The target is a bacterial AsnC family transcriptional regulator.

Target sequence: MASDRQLKLLDKTSWQILAILQENARIPFKELGKQVRLSAPAVAERVRRLEEAGIITRYRAELNLEKLGLSIMAFVTFRSFPDKCEELKLLLHESPEVQSSYRITGSDHYLAKVSVTSVGHLEQLVDRFITYSTVTTSIVLSTPISGRVIDDEIFPEVVEK

Starting binder sequence: GLSPEQARTLRYYVEKLLEYQRRGPDAAARRGFRDYEWLMDNFADLVEEYLGDDNVPDDEDAFVAFLVERFGVSEEEALSLYREYRRARRR

Co-folded model of the target and the binder:
Amino acid sequence: MASDRQLKLLDKTSWQILAILQENARIPFKELGKQVRLSAPAVAERVRRLEEAGIITRYRAELNLEKLGLSIMAFVTFRSFPDKCEELKLLLHESPEVQSSYRITGSDHYLAKVSVTSVGHLEQLVDRFITYSTVTTSIVLSTPISGRVIDDEIFPEVVEK
Amino acid sequence: GLSPEQARTLRYYVEKLLEYQRRGPDAAARRGFRDYEWLMDNFADLVEEYLGDDNVPDDEDAFVAFLVERFGVSEEEALSLYREYRRARRR
């Protein structure tokens, strides 16, 4: 649940600032101000508040992984064998191909997003985990939606009738 | 003068700039989204907007005194920021 201070930071203007920063994190404050109809100082104050509140956590470059030779992206699920859960967690942490991993509900224990150079590389990755877990792979064929901007439309509407 | 919110905002960016300077020319820090040059240019714009162009201290001693008195930074830190501010304005 957001704090009262965080709720006050989430007005329409703050959402506009967040939307623009998600697409251009290096936008100068003067230009951002023009787009949201605030002075550069007013924008700077709002950005500071959003960063201090932890709503903006960090800024990062987004990479074209295919141009880096990482042409295969896959989602991999893991169901740990009995007494192997800690080893599985360590191996996930140590595997640079794992871009992110998640502890999930249901019959499987972990989901990982991986990036590899080839199907053979994916096989090598899977072979490292087979000792600790059953492994199911789903190779990504295409990405119809990537990097959708988060804005206030994500929240469900209040039923008024 | 500066309102409390303006002073807090300038302090925030002063502290970020000093954090970059204390770490030195770390390659990772220089390649971040809010790299030092981008941050310095925005800080320079904020100083001028908050104070008004005519009220920005225009010499080294005055600028250093402004930073030390308003933000409690050391004279060495304030001098370093002044020199970077001047470099940013010359570009």

All structures and outcomes here are computed predictions, judged at the binding interface, rather than measurements.

## Step 1: D35→P + W38→Y

Binder D35 lies in a loop and W38 in helix 3. Their contacts are unknown, because the starting design, our initial baseline, cannot be placed reliably on the target. Is the D35→P + W38→Y variant predicted to bind worse?

Result: Yes, worse. Its placement is also uncertain, so contacts cannot explain the decline. The baseline stays.

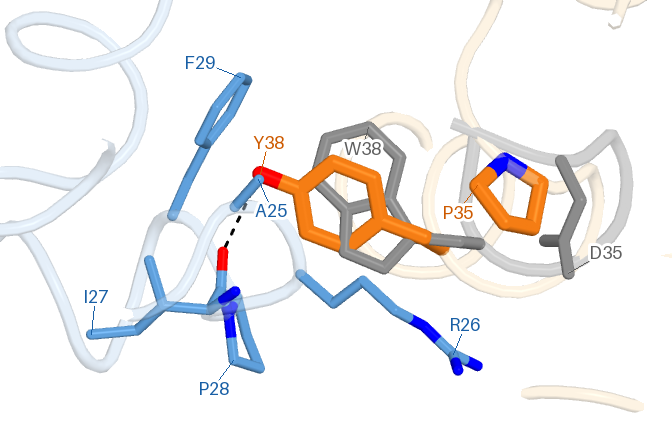
Binder W38→Y + D35→P, with old side chains in gray, new ones in orange, and target A25, R26, I27, P28 and F29 in blue. The close-ups each come from a single predicted structure, whose polar contacts are dashed; the text counts only contacts that most of the models share.

## Step 2: Y12→N + E49→K

Y12→N trades a ring in binder helix 1 for a small amide, and E49→K reverses a charge in helix 3. Neither old residue has established contacts. Should we expect the target to be bound less tightly?

Result: Yes, less tightly. No dependable arrangement emerges to show why, and both substitutions are dropped.

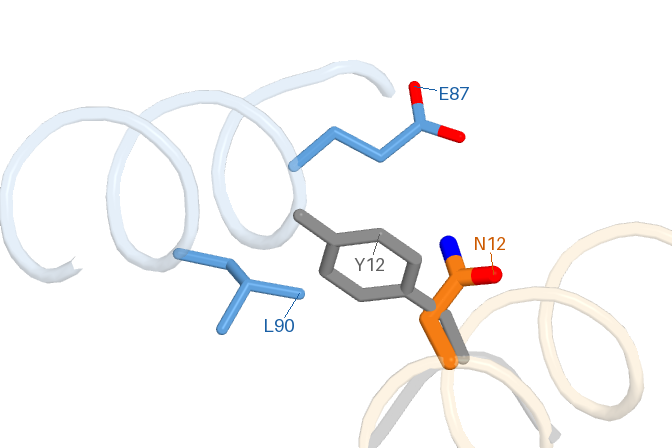
Binder Y12→N with target E87 and L90, the old binder overlaid on the new pose.

## Step 3: F33→M + D45→Y

The binder's loop residue F33 becomes a flexible methionine, and its acidic D45 in helix 3 becomes aromatic. Neither has a known partner. True or false: with F33→M + D45→Y, predicted binding falls below the baseline.

Result: True, it is predicted to bind less well. The complex remains too uncertain to interpret, and the baseline is unchanged.

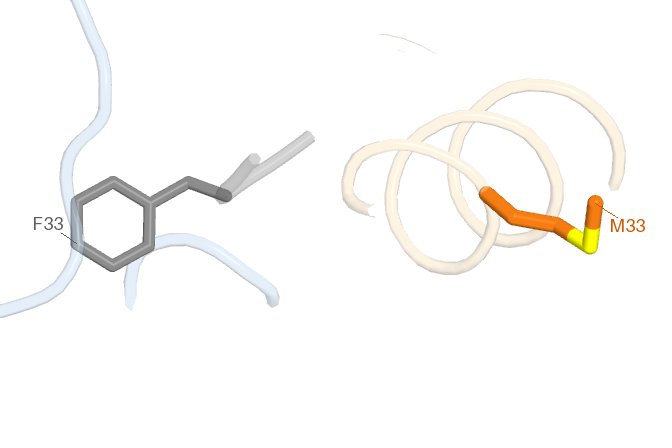
Binder F33→M, with the old binder overlaid on the new pose and no target residue near enough to draw.

## Step 4: R8→K + Y13→E

In binder helix 1, whose contacts are undetermined, R8→K keeps a positive charge while Y13→E replaces a ring with an acid. Is this pair a predicted upgrade for binding?

Result: No, it is a downgrade. Without a trustworthy pose, the cause stays open, and neither substitution is kept.

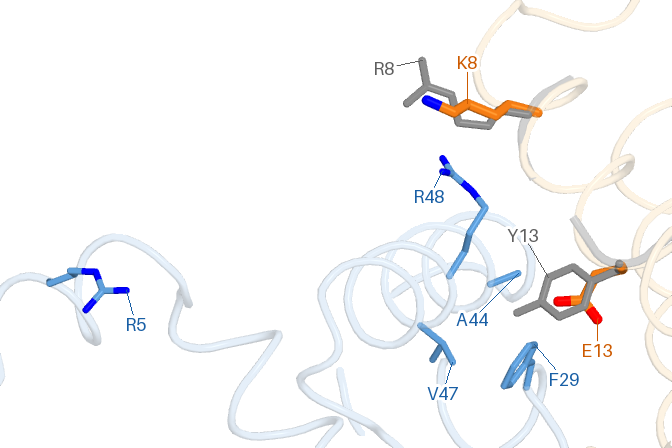
Binder R8→K + Y13→E with target R5, F29, A44, V47 and R48.

## Step 5: Y12→D + Y13→L

The adjacent tyrosines of binder helix 1, still without assigned partners, give way to a short acid and an aliphatic side chain. Is Y12→D + Y13→L predicted to harm binding?

Result: Yes, it is likely harmful. The variant has no reliable contacts to account for this, and the starting design stands.

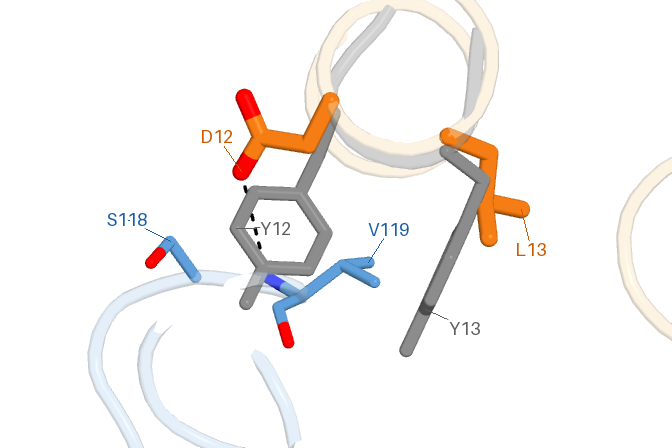
Binder Y12→D + Y13→L with target S118 and V119, the old binder superimposed on the new pose.

## Step 6: Y12→H + Y13→L

The same binder tyrosines change, but histidine preserves a ring capable of hydrogen bonding at position 12. Does Y12→H + Y13→L give the target a stronger predicted partner?

Result: No, a weaker one. Keeping a polar ring is not enough in this pairing, and the binder's location is still unresolved. Both tyrosines stay.

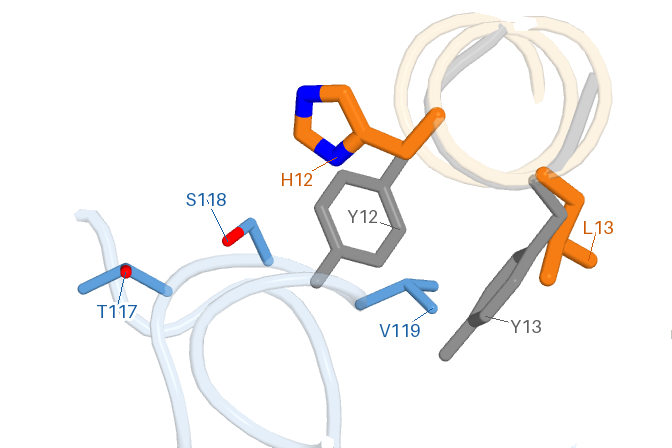
Binder Y12→H + Y13→L with target T117, S118 and V119, the old binder overlaid on the new pose.

## Step 7: Y13→T + E49→Y

Y13→T removes a ring from binder helix 1, while E49→Y puts one in place of an acid in helix 3. What the old residues touch is unknown. Is this variant expected to bind worse?

Result: Yes, worse. Again there is no credible interface from which to infer a reason, and the baseline holds.

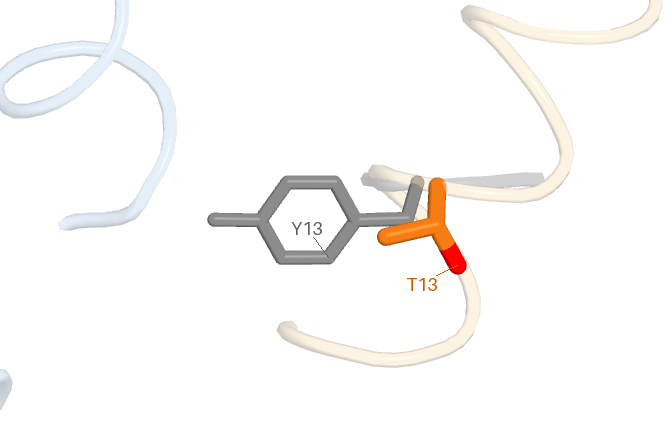
Binder Y13→T, with the old binder superimposed on the new pose and no target residue within drawing range.

## Step 8: Y50→L + D54→S

Y50→L puts a smaller, nonpolar side chain in binder helix 3, and D54→S removes a negative charge from a loop. Neither old residue has defined contacts. Will the target be bound less tightly in the prediction?

Result: No, far more tightly. The binder now takes a well-defined position, with L50 against target P41, while S54 makes no consistent contact. Leucine may fit the nonpolar proline ring better than bulky tyrosine does, although an indirect contribution from S54 cannot be excluded. Both substitutions enter the baseline.

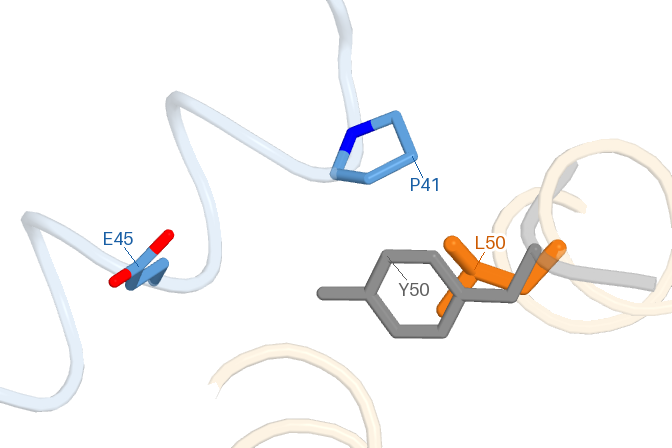
Binder Y50→L with target P41 and E45.

## Step 9: W38→Y + L46→I

In binder helix 3, W38 rests against target R26 and F29 and hydrogen bonds to the backbone of R26 and I27. Binder L46 touches target P41 and A44. True or false: with W38→Y + L46→I, modelled binding is no longer as good as the baseline's.

Result: False; it is predicted to bind far better. Binder Y38 lies against target R26 and I27 and keeps the bond to the I27 backbone, while binder I46 still meets target P41 and A44.

The contacts change little, so the gain may reflect a closer fit of the smaller ring, the differently branched isoleucine, or both. W38→Y was also part of the losing pair in step 1, but with another companion and another baseline. Both substitutions are carried forward.

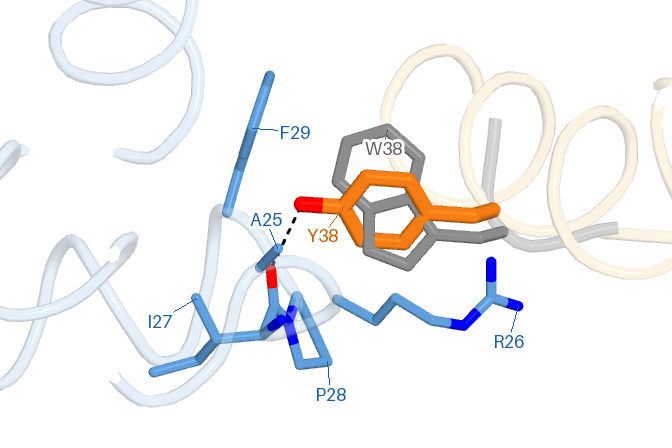
Binder W38→Y beside target A25 through F29.

## Step 10: D35→P + D45→E

Binder loop residue D35 forms a salt bridge with target R26, and binder D45 in helix 3 only grazes target K30. Is D35→P + D45→E an upgrade in computed binding?

Result: No, it is a downgrade. The longer binder E45 now lies against target K30, and the positive charges of binder R34 and target R26 are no longer close. However, P35 has no lasting target contact. Losing the salt bridge, or constraining the loop with proline here, plausibly outweighs those apparent benefits. The step 9 baseline remains.

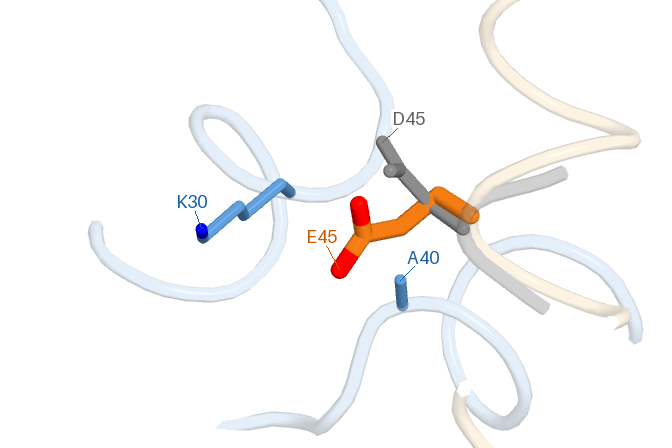
Binder D45→E with target K30 and A40.

## Step 11: N42→Y + L50→E

In binder helix 3, N42 touches target F29 and hydrogen bonds to its backbone, while L50 covers target P41. Is N42→Y + L50→E expected to harm binding?

Result: Yes, it is likely very harmful. The binder can no longer be placed with confidence. Tyrosine may be too large to reproduce asparagine's backbone bond, and a charged glutamate is a poor match for a proline ring. Either could be responsible, and neither is kept.

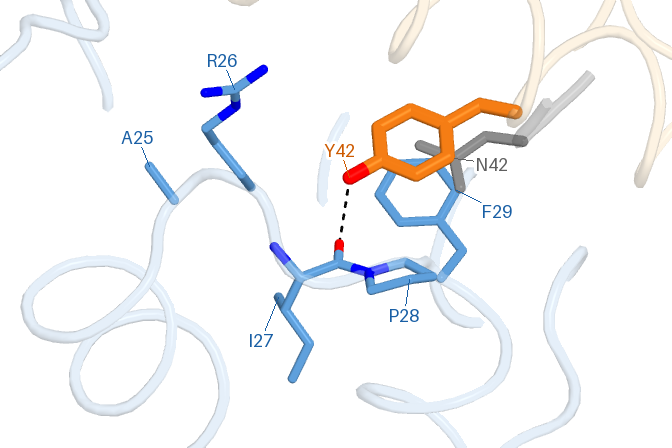
Binder N42→Y beside target A25 through F29.

## Step 12: E5→D + Y38→F

Binder E5 in helix 1 forms salt bridges with target R48 and R49 while touching the like-charged target E45. Binder Y38 contacts target R26 and I27 and bonds to the I27 backbone. Does E5→D + Y38→F make a stronger predicted partner?

Result: No, a weaker one. The shorter D5 keeps its bridge to target R49 and stays beside target E45, but loses the bridge to R48. F38 keeps the same neighbors but lacks the hydroxyl for the hydrogen bond. Either lost interaction might explain the decline, and the baseline stays.

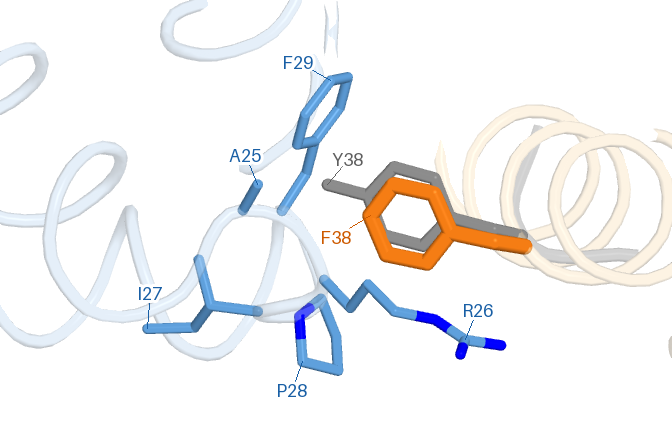
Binder Y38→F with target A25, R26, I27, P28 and F29.

## Step 13: Y13→I + R34→M

Binder Y13 in helix 1 nestles against target F29 and A44 and hydrogen bonds to the A44 backbone. Binder loop residue R34 leans on target R26, which is also positive. Is the Y13→I + R34→M variant predicted to bind worse?

Result: Yes, far worse, and its position becomes uncertain. Isoleucine has neither tyrosine's reach nor its hydroxyl, making Y13→I the likelier cause, though the substitutions are not tested separately. Both are discarded.

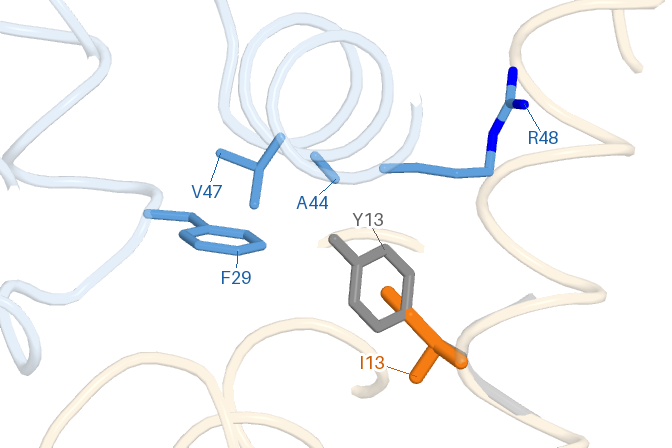
Binder Y13→I with target F29, A44, V47 and R48, the variant overlaid on the baseline pose.

## Step 14: R34→A + Y38→L

Binder R34 and Y38 both touch target R26, and Y38 also contacts target I27 and bonds to its backbone. Should we expect the target to be bound less tightly after R34→A + Y38→L?

Result: No, about equally tightly. Binder A34 has no regular contact, and L38 sits against target R26 and P28 without the hydrogen bond. Relief of charge repulsion may offset the lost bond, or that bond may simply matter little. With no clear gain, the baseline keeps R34 and Y38.

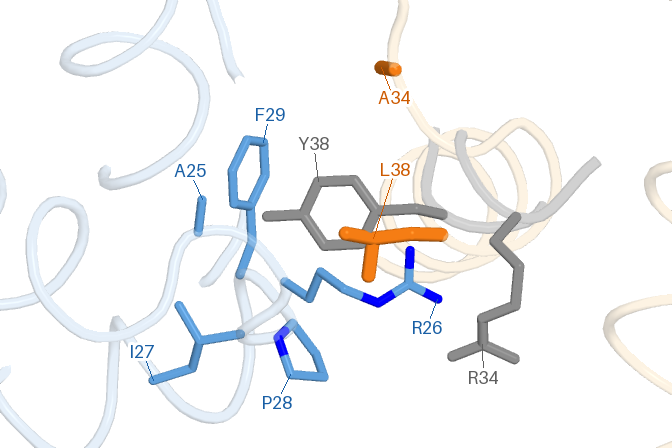
Binder R34→A + Y38→L beside target A25 through F29.

## Step 15: Y12→Q + R34→Q

Binder Y12 in helix 1 lies against target R48 and E52 and hydrogen bonds to target E51. Binder R34 still adjoins target R26. True or false: Y12→Q + R34→Q leaves predicted binding below the baseline.

Result: True, far below, and no reliable pose survives. Since R34 is replaced without net cost in step 14, suspicion falls on Y12→Q. Glutamine can hydrogen bond but lacks the broad ring that suits the long side chain of target R48. The baseline is unchanged.

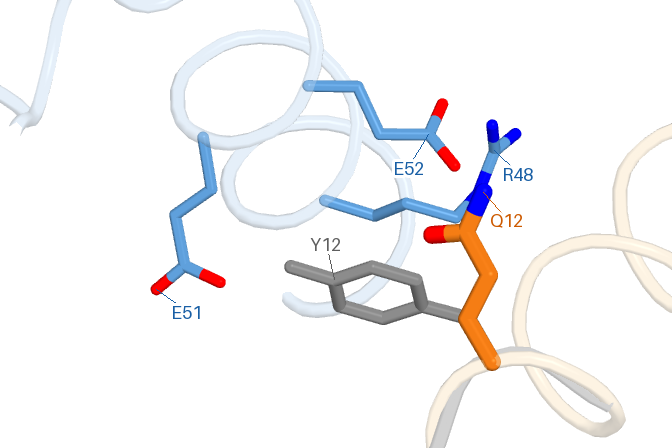
Binder Y12→Q with target R48, E51 and E52, the variant superimposed on the baseline pose.

## Step 16: Y12→I + L50→V

Binder Y12 meets target R48, E51 and E52, while binder L50 meets target P41. Both become smaller, branched, nonpolar residues. Is Y12→I + L50→V a predicted upgrade for binding?

Result: No, it is a large downgrade, leaving the binder's placement in doubt. Isoleucine cannot hydrogen bond to target E51 through its side chain, and valine may be too short to cover P41. Their separate effects are unknown, and neither is adopted.

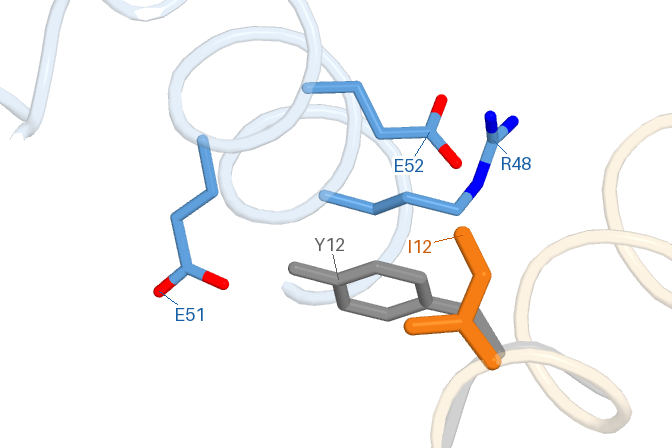
Binder Y12→I with target R48, E51 and E52, the variant overlaid on the baseline pose.

## Step 17: F33→W + R34→P

In the binder loop, F33 has no persistent target contact, and R34 sits against the like-charged target R26. F33→W + R34→P introduces a larger ring and a more rigid backbone. Is it predicted to harm binding?

Result: No, it is likely beneficial. Binder P34 rests on target Y59, W33 just brushes that residue, and binder G32 gains a backbone-to-backbone hydrogen bond with it. Proline removes the charge conflict and may shape the loop to meet Y59, though tryptophan could share the credit. Both substitutions join the baseline.

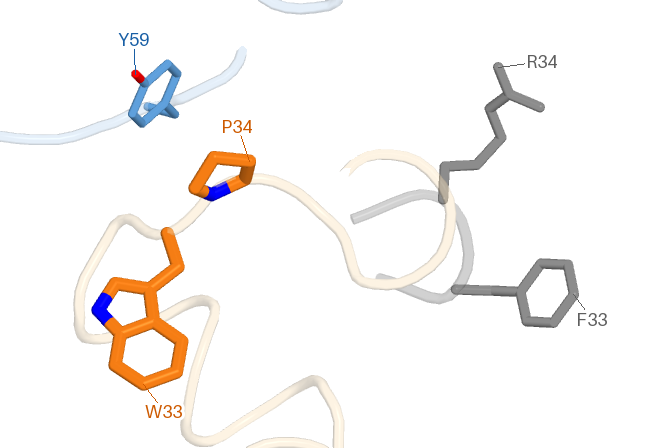
Binder F33→W + R34→P with target Y59, the old binder overlaid on the new pose.

## Step 18: E5→Y + L50→E

Binder E5 bridges to target R48 and R49 beside target E45, and binder L50 lies on target P41. Does E5→Y + L50→E give the target a stronger partner in the prediction?

Result: No, a far weaker one, with no dependable placement. Tyrosine cannot form the salt bridges, and glutamate again puts charge at a nonpolar contact. L50→E also appears in the steep decline of step 11, which implicates it without isolating it. Neither substitution is kept.

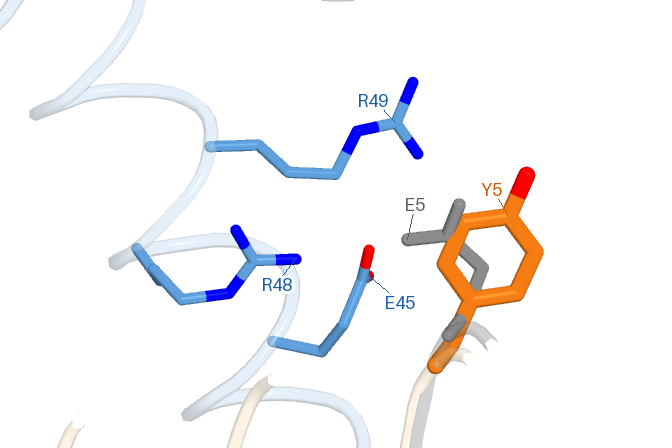
Binder E5→Y with target E45, R48 and R49.

## What this target wants from a binder

The best design is the step 17 baseline, carrying F33→W + R34→P + W38→Y + L46→I + Y50→L + D54→S. It has a confidently modelled interface and is predicted to bind far better than the start.

Final binder sequence: GLSPEQARTLRYYVEKLLEYQRRGPDAAARRGWPDYEYLMDNFADIVEELLGDSNVPDDEDAFVAFLVERFGVSEEEALSLYREYRRARRR

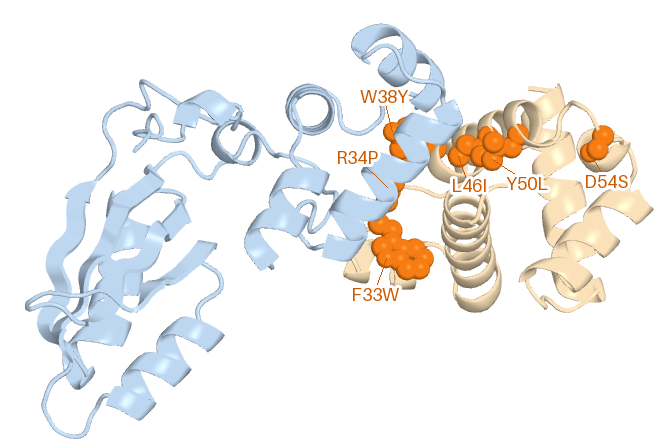
The whole final complex, with the target in pale blue, the binder in pale orange, and side chains that differ from the start as orange spheres.

In binder helix 1, the predictions favor glutamate at position 5, long enough to reach target R48 and R49, and tyrosines at 12 and 13. These combine ring contacts with hydrogen bonds, to target E51 and the A44 backbone respectively. Binder R8 and T9 also meet target R48, T9 through a hydrogen bond.

In binder helix 3, they favor aliphatic I46 and L50 over target P41, which binder E49 also touches. A compact amide at 42 bonds to the target F29 backbone. Tyrosine at 38 suits target R26 and I27, although leucine does about as well when paired with R34→A.

In the binder loop, they favor an acid at 35 facing target R26, and W33 with P34 beside target Y59, where binder G32 pairs backbone to backbone.

The predictions argue against replacing either helix 1 tyrosine, giving up the salt bridges of binder E5 or D35, adding bulk at 42, or putting a charged or shorter side chain at 50. Because every substitution is tested in a pair, each of these preferences remains an inference.